Substitutions in a minibinder against a recombinase catalytic domain

The target is a resolvase/invertase-type recombinase catalytic domain-containing protein from Pseudomonadota.

Target sequence: MIEEAPNVVTEDGLRSLLADGYLLEVVCKEAGEKRHNSWYGTWVARAVAEDGRADKMLVTSRSYLKVREFKTIVGLVSFLAEMGCTTASIPLEEGGRERHTAPGRVAQPRTGPVLVKDD

Starting binder sequence: NLAANYAAFEVMLAIYSTIAQREQGRPADEGTEPYAGMSRRELRRAARRALRRAPDDRNAREFYRFLMRLLR

Folding the sequences together gives this model.
Amino acid sequence: MIEEAPNVVTEDGLRSLLADGYLLEVVCKEAGEKRHNSWYGTWVARAVAEDGRADKMLVTSRSYLKVREFKTIVGLVSFLAEMGCTTASIPLEEGGRERHTAPGRVAQPRTGPVLVKDD
Amino acid sequence: NLAANYAAFEVMLAIYSTIAQREQGRPADEGTEPYAGMSRRELRRAARRALRRAPDDRNAREFYRFLMRLLR
């Protein structure tokens, strides 16, 4: 099995890092513009450690690794909510960066019995 | 700058995926096809070209070093 790439994370890995207290950073790759009833641009996401020692790029991993791009505000905000963010700060200018805590993802107390599958 | 950094990183991801596909015995796909016929030396060269497009990007440099280890 090939060694995992050190600077990338898939969506599931991002969930784990956010649970460990990493921040979700949104980066504006291409400045947004309004078209019709929507705001379009290109955004990417990174997981960044609070101490600044690590960062990882969100990638897709269907058949090969590719940087995950978000093209609409609706898609981006939906993703942030899915990852456990309760607010969304969206950089609108190229190069802008905004970091988010994910309180819904940060480690939750584990209590009660281990689930036992009965089938 | 930013666009160039991301484009360089995408090339490195495709090279990584090519190596992974070879090790797993999987065929190339649309993202790895340009690299599927490359020798290890050609892949190292492609990674170097990608790094030159993003010379000051720490993440691209770290990923390049990682690829050089895999392609040794």

All structures and binding outcomes here are computed predictions, and none has been measured in an experiment.

Q: D29, in a binder loop, hydrogen-bonds to target S63 and rests against target Y64. If the D29E design were built, would it bind better than the starting sequence, which is the running best?

A: Probably not; the two are predicted to be even. E29 keeps both contacts, so the same charge on a longer side chain seems to serve equally well. The backbone of binder G31 gains a hydrogen bond to target Y64, while binder Q21 loses one to target S63. The substitution is not kept.

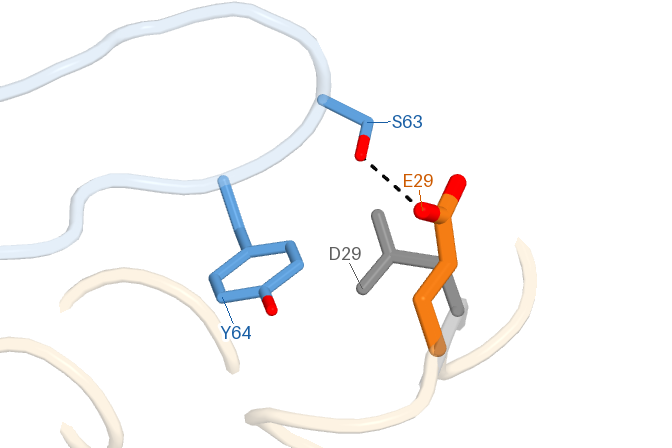
D29E beside target S63 and Y64, with the old side chain gray, the new one orange and target residues blue. Only one of the repeated predictions is pictured each time, with dashes for its possible hydrogen bonds; some don't hold up in repeat predictions, and the text doesn't count them.

Q: In the binder's first helix, F9 lies against target N7, V8 and M57, and Q21 hydrogen-bonds to the backbone of target S63. True or false: with F9Q/Q21Y, the binder no longer binds as well as the running best.

A: False; it is predicted to bind about as well. Q9 only grazes the target, while Y21 lies on target Y64 and hydrogen-bonds to the backbone of S63 and Y64. Binder R26 and D29 lose their bonds to target S63. Gains may offset losses, or neither substitution may matter much. Neither is kept.

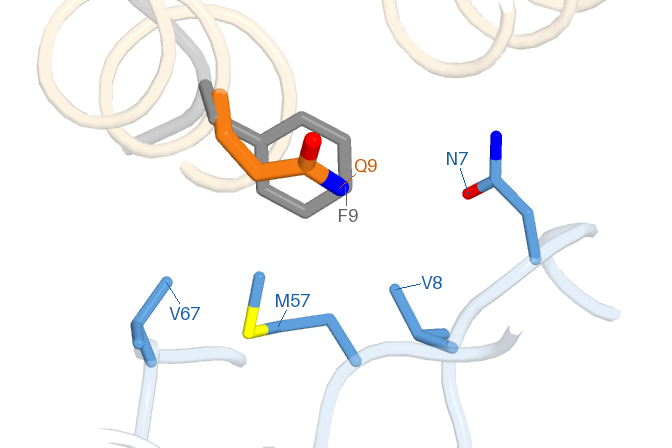
F9Q with target N7, V8, M57 and V67.

Q: G31, in the binder's second helix, just brushes target Y64, and N59, in the fourth, hydrogen-bonds to target D55. Is G31I/N59K a stronger binder than the running best, or a weaker one?

A: A far weaker one, by prediction, and it is discarded. No reliable bound arrangement emerges, so there are no new contacts to read. Isoleucine may fit poorly where glycine was, or lysine may spoil the bond to target D55, but the two effects cannot be separated here.

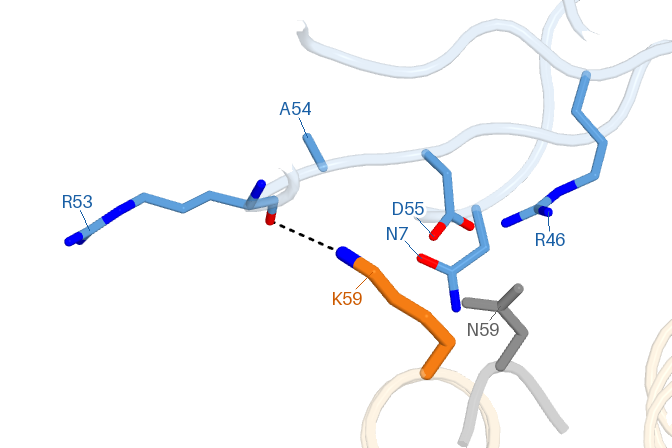
N59K with target N7, R46, R53, A54 and D55.

Q: Binder Q21 hydrogen-bonds to the backbone of target S63, while P55, in a binder loop, has no lasting contact with the target. How would you characterise the impact of Q21L/P55R on the bound state?

A: The bound state is predicted to be stabilised, and this design becomes the running best. L21 gives up the hydrogen bond and settles against target L115, binder R26 also lets go of target S63, and R55 finds no steady partner. Two leucines shielding each other from water is a plausible source of the gain, though a contribution from P55R cannot be excluded.

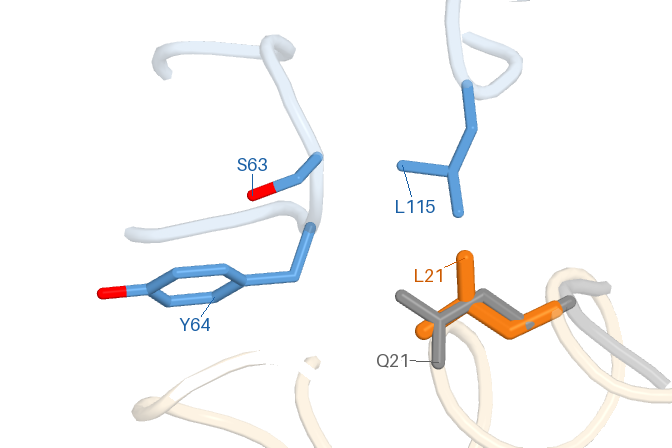
Q21L with target S63, Y64 and L115.

Q: E10, in the binder's first helix, touches target V67 and lies near target E69. Is it correct to say that adding E10N gives a design that outperforms the running best?

A: Yes, it is predicted to bind better. N10 contacts target K66 and V67 and hydrogen-bonds to the V67 backbone. The neutral amide probably helps both by making that bond and by removing a repulsion from target E69. The running best now carries E10N/Q21L/P55R.

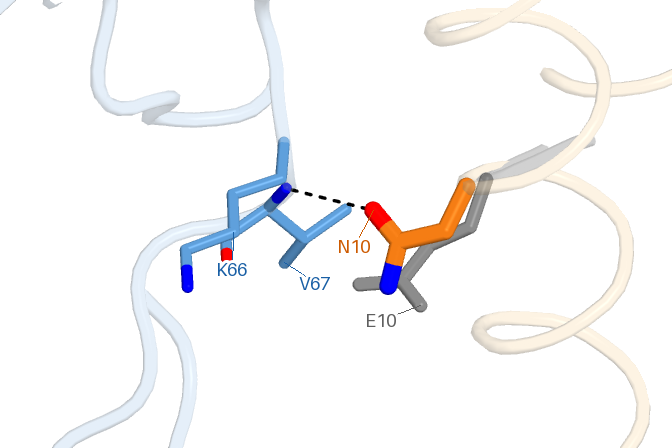
E10N with target K66 and V67.

Q: I15, in the binder's first helix, has no steady target partner, while binder D29 hydrogen-bonds to target S63 and sits against S63 and Y64. Could I15V/D29E boost affinity for the target?

A: No, predicted binding stays level, and the pair is not kept. V15 remains out of contact and E29 does what aspartate did, which probably explains the tie. Binder E62 also comes to touch target N7, without evident benefit.

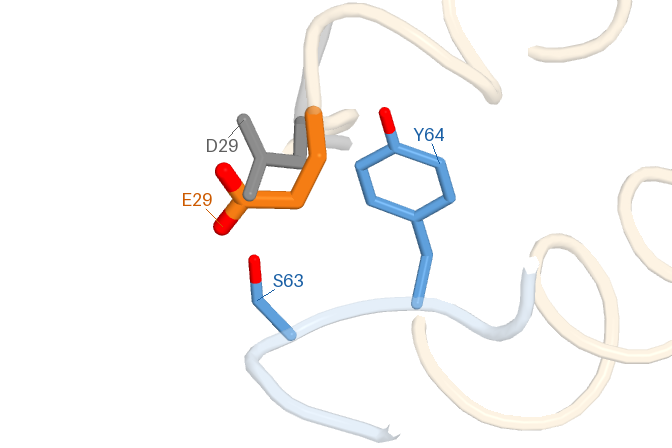
D29E with target S63 and Y64.

Q: M12, also in the binder's first helix, makes no consistent contact with the target. If the M12L design were built, would it beat the running best?

A: Probably not; the predictions put them even, so methionine stays. L12 does not engage the target either, and exchanging one hydrophobic side chain for another outside the contact surface seems to change little.

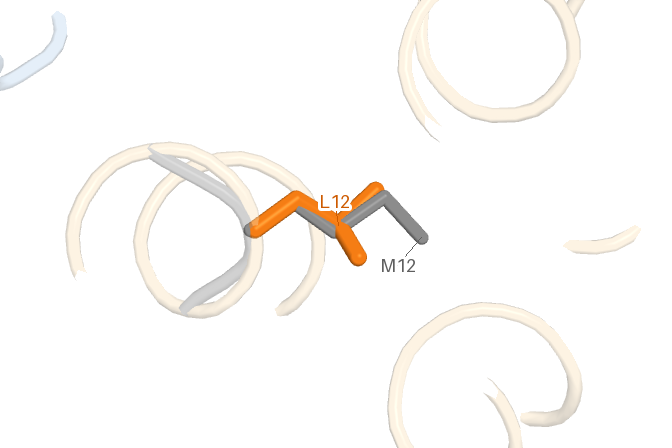
M12L, with no target residue near enough to draw.

Q: In the running best, binder D29 still bonds to target S63 and touches S63 and Y64. True or false: with D29E as the only new substitution, binding falls off.

A: False; modelled binding is about the same, and aspartate stays. E29 touches both target residues but lacks the hydrogen bond. Elsewhere, binder E23 meets target I2 and bonds to its backbone, binder E62 reaches target N7, and binder F9 leaves target V67. The bond to target S63 appears to be dispensable or readily compensated.

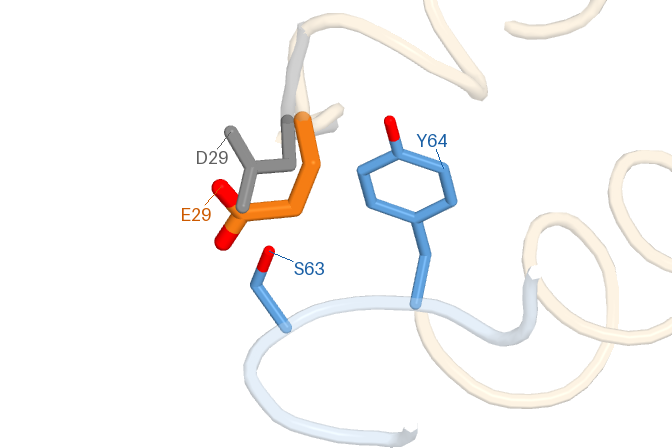
D29E next to target S63 and Y64.

Q: Binder I15 has no regular contact with the target. Which better describes I15V on its own: a stronger binder than the running best, or a weaker one?

A: Neither; it is predicted to bind equivalently and is not kept. V15 likewise has no target partner, so the lost carbon probably plays little part in binding.

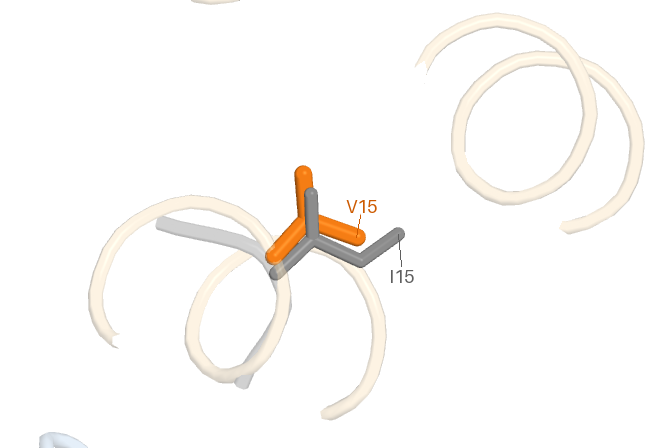
I15V, with no target residue close enough to show.

Q: R26, in a binder loop, lies against target K117. What does R26L do to the bound state?

A: The bound state is predicted to be about as stable as before, and arginine stays. L26 has no lasting contact with the target. The lost contact, between two positively charged residues, was presumably worth little.

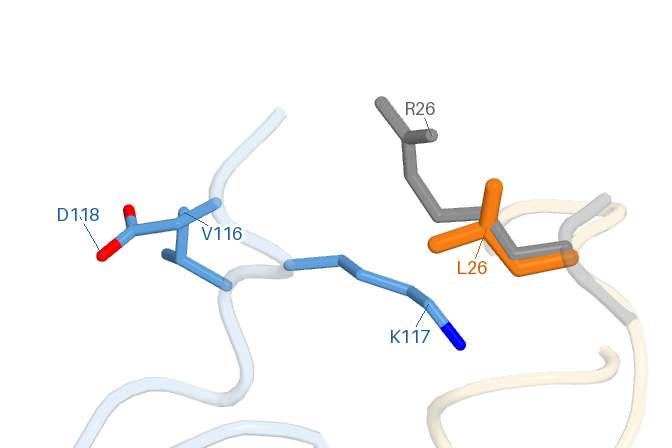
R26L with target V116, K117 and D118.

Q: Binder G31 grazes target Y64, and F66, in the binder's fourth helix, lies along target E3, E4, A5 and P6. Is it correct to say that G31L/F66K outperforms the running best?

A: No, it is predicted to underperform by a wide margin and is dropped. The binder cannot be placed on the target with confidence. Losing the broad aromatic contact could be responsible, as could enlarging the glycine, and this design does not distinguish them.

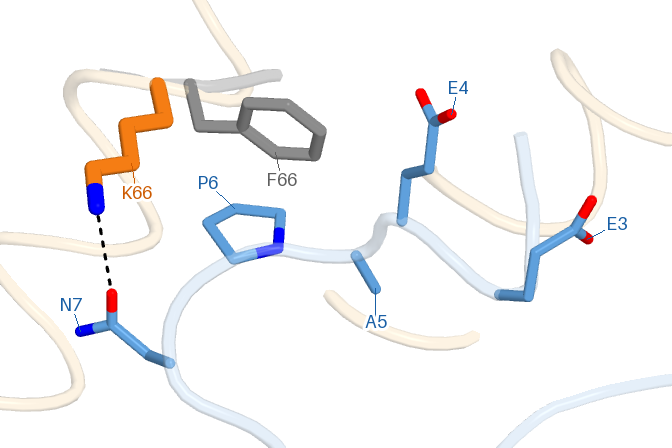
F66K with target E3, E4, A5, P6 and N7.

Q: The target stretch under binder F66 includes the acidic E3 and E4 as well as A5 and P6. Could F66R alone strengthen binding?

A: No, it is predicted to weaken binding greatly, so phenylalanine stays. R66 retains only the contact with target P6. Binder R69 also loses its salt bridge to target E3, and binder F9 its contact with target V67. Despite its negative charges, this stretch seems to need a flat nonpolar ring to lie against, which may also position it for the salt bridge.

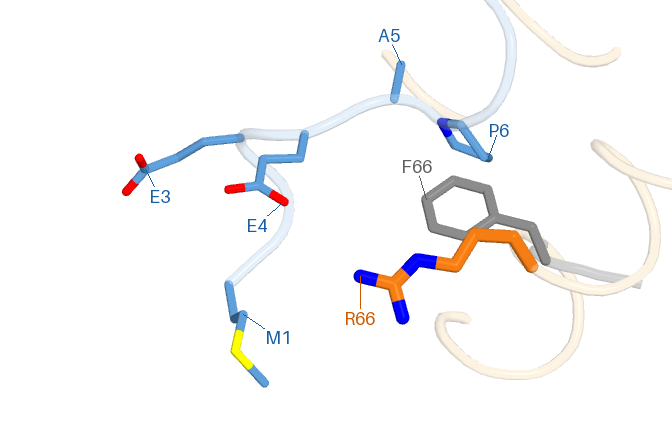
F66R with target M1, E3, E4, A5 and P6.

Q: A20, in the binder's first helix, touches target I2 and L115, while binder D29 bonds to target S63 and touches S63 and Y64. Would an A20S/D29Y design bind better than the running best?

A: Probably not; it is predicted to fall short and is set aside. S20 keeps target I2 but loses L115, Y29 keeps target S63 but loses Y64, and binder F9 parts from target V67. A polar serine may suit its hydrophobic neighbours poorly, or tyrosine may be too bulky for the loop. Either could account for the decline.

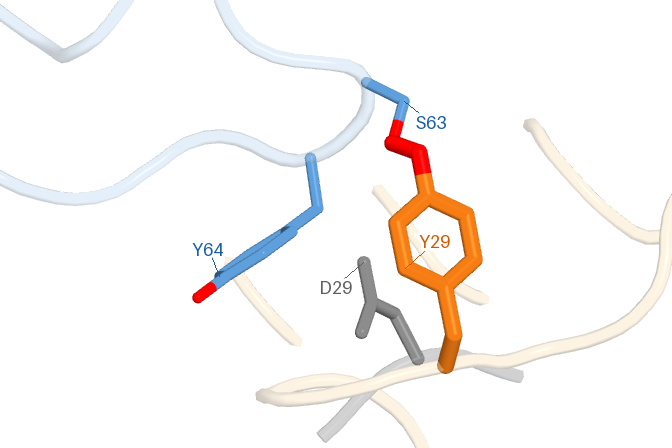
D29Y with target S63 and Y64.

Q: Y16, in the binder's first helix, nestles against target I2, A5 and L65 and hydrogen-bonds to the backbone of target E3 and A5. True or false: Y16W binds less well than the running best.

A: False; it is expected to bind about equally well, and tyrosine stays. W16 keeps the nonpolar contacts and the bond to target E3, loses the bond to target A5, and reaches target L115. Either large aromatic residue seems to fit, with added surface perhaps making up for the lost bond.

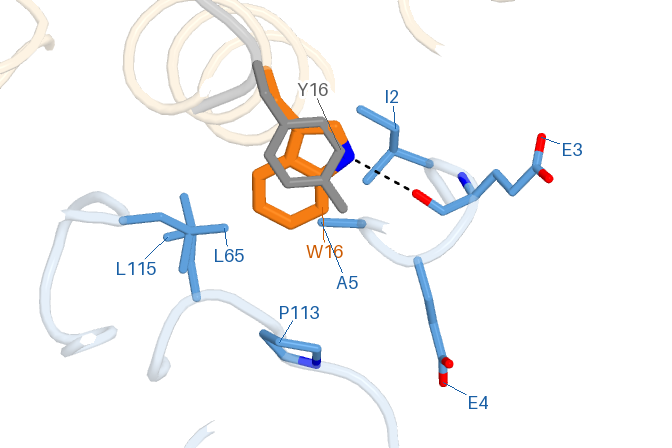
Y16W with target residues including I2, E3, A5, L65 and L115.

Q: In the binder's first helix, L13 touches target L65 and K66, while S17 touches target Y64 and hydrogen-bonds to the backbone of target L65. Is L13F/S17D a stronger or a weaker binder than the running best?

A: A much weaker one, as predicted by the modelling, and it is not kept. D17 retains serine's contacts, but F13 now meets target V8, M57, V59, L65 and V67. Binder F9 loses target V8 and V67, and binder N10 loses its bond to the V67 backbone. New contacts elsewhere, such as binder L2 with target V27, do not compensate. The larger ring may displace its neighbours, although a charge placed against the target backbone at position 17 could also be costly.

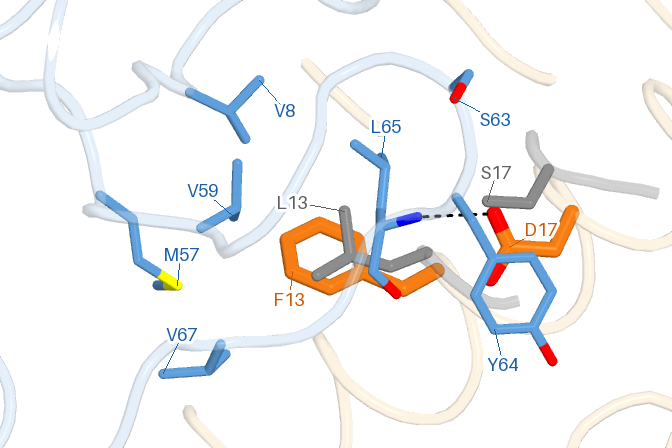
L13F/S17D with target residues including V8, M57, V59, Y64, L65 and V67.

Q: Binder G31 makes only glancing contact with target Y64. How would you characterise the impact of G31F alone on the bound state?

A: The bound state is predicted to be strongly destabilised, so glycine stays. F31 reaches target Y64 and K66, but binder T32 loses target Y64 and binder D29 no longer rests against target S63. Binder L13 gains target V67 and binder N59 a hydrogen bond to target N7, to no avail. Glycine's small size or backbone freedom probably lets this segment sit close to the target loop. That would also fit the paired designs containing G31I and G31L.

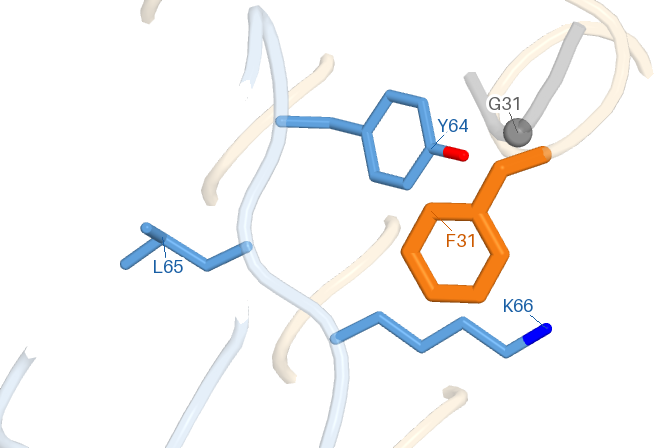
G31F with target Y64, L65 and K66.

Q: Binder R26 touches target K117, and F63, in the binder's fourth helix, rests on target A5 and P6. Is it correct to say that R26S/F63L outperforms the running best?

A: No, predicted performance is on par, and the pair is not kept. S26 has no steady partner, and L63 only skims target A5 and N7. Binder F9 gains contact with target N7, and binder E62 with target P6 and N7, which may make up for the missing ring.

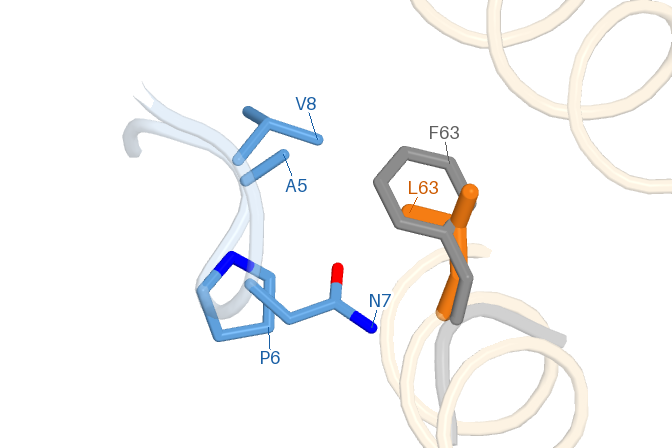
F63L with target A5, P6, N7 and V8.

The best design overall carries E10N/Q21L/P55R. It is predicted to bind better than the starting sequence, and its interface is modelled with confidence.

Final binder sequence: NLAANYAAFNVMLAIYSTIALREQGRPADEGTEPYAGMSRRELRRAARRALRRARDDRNAREFYRFLMRLLR

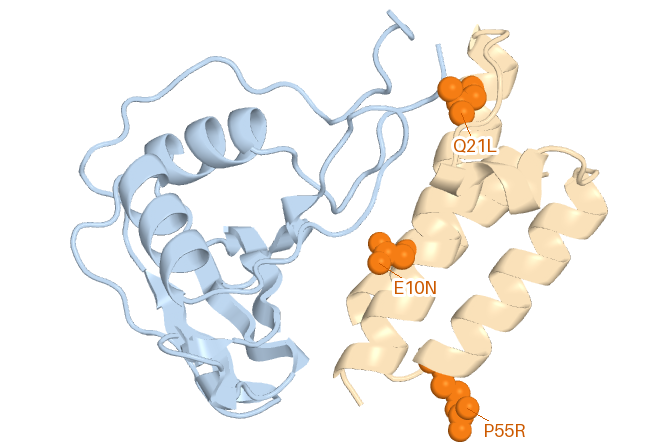
The final complex, with the target pale blue, the binder pale orange and side chains that differ from the start as orange spheres.

The predictions favor a binder whose first and fourth helices offer nonpolar surface to the target's N-terminal stretch, I2 to V8, with the first also lying along the target loop from S63 to V67. They favor phenylalanine at binder position 66 and a large aromatic residue, tyrosine or tryptophan, at 16. At position 10, a neutral amide that bonds to the target backbone does better than an acid near target E69. Binder A20 and L21 give target L115 hydrophobic partners, although the evidence for each comes from paired substitutions. Binder Y6 on the target's strands, and the salt bridges from binder R58 and R69 to target D55 and E3 respectively, also belong to the interface but are untested.

The predictions argue against bulk at binder position 31, where glycine is preferred, and against trading the ring at 66 for a positive charge. L13F/S17D and A20S/D29Y are disfavored as pairs, and the former shows that a residue can touch more of the target in a design predicted to bind far worse. The substitutions tried at binder positions 12, 15 and 26, like the exchange of acids at 29, leave predicted binding about where it is.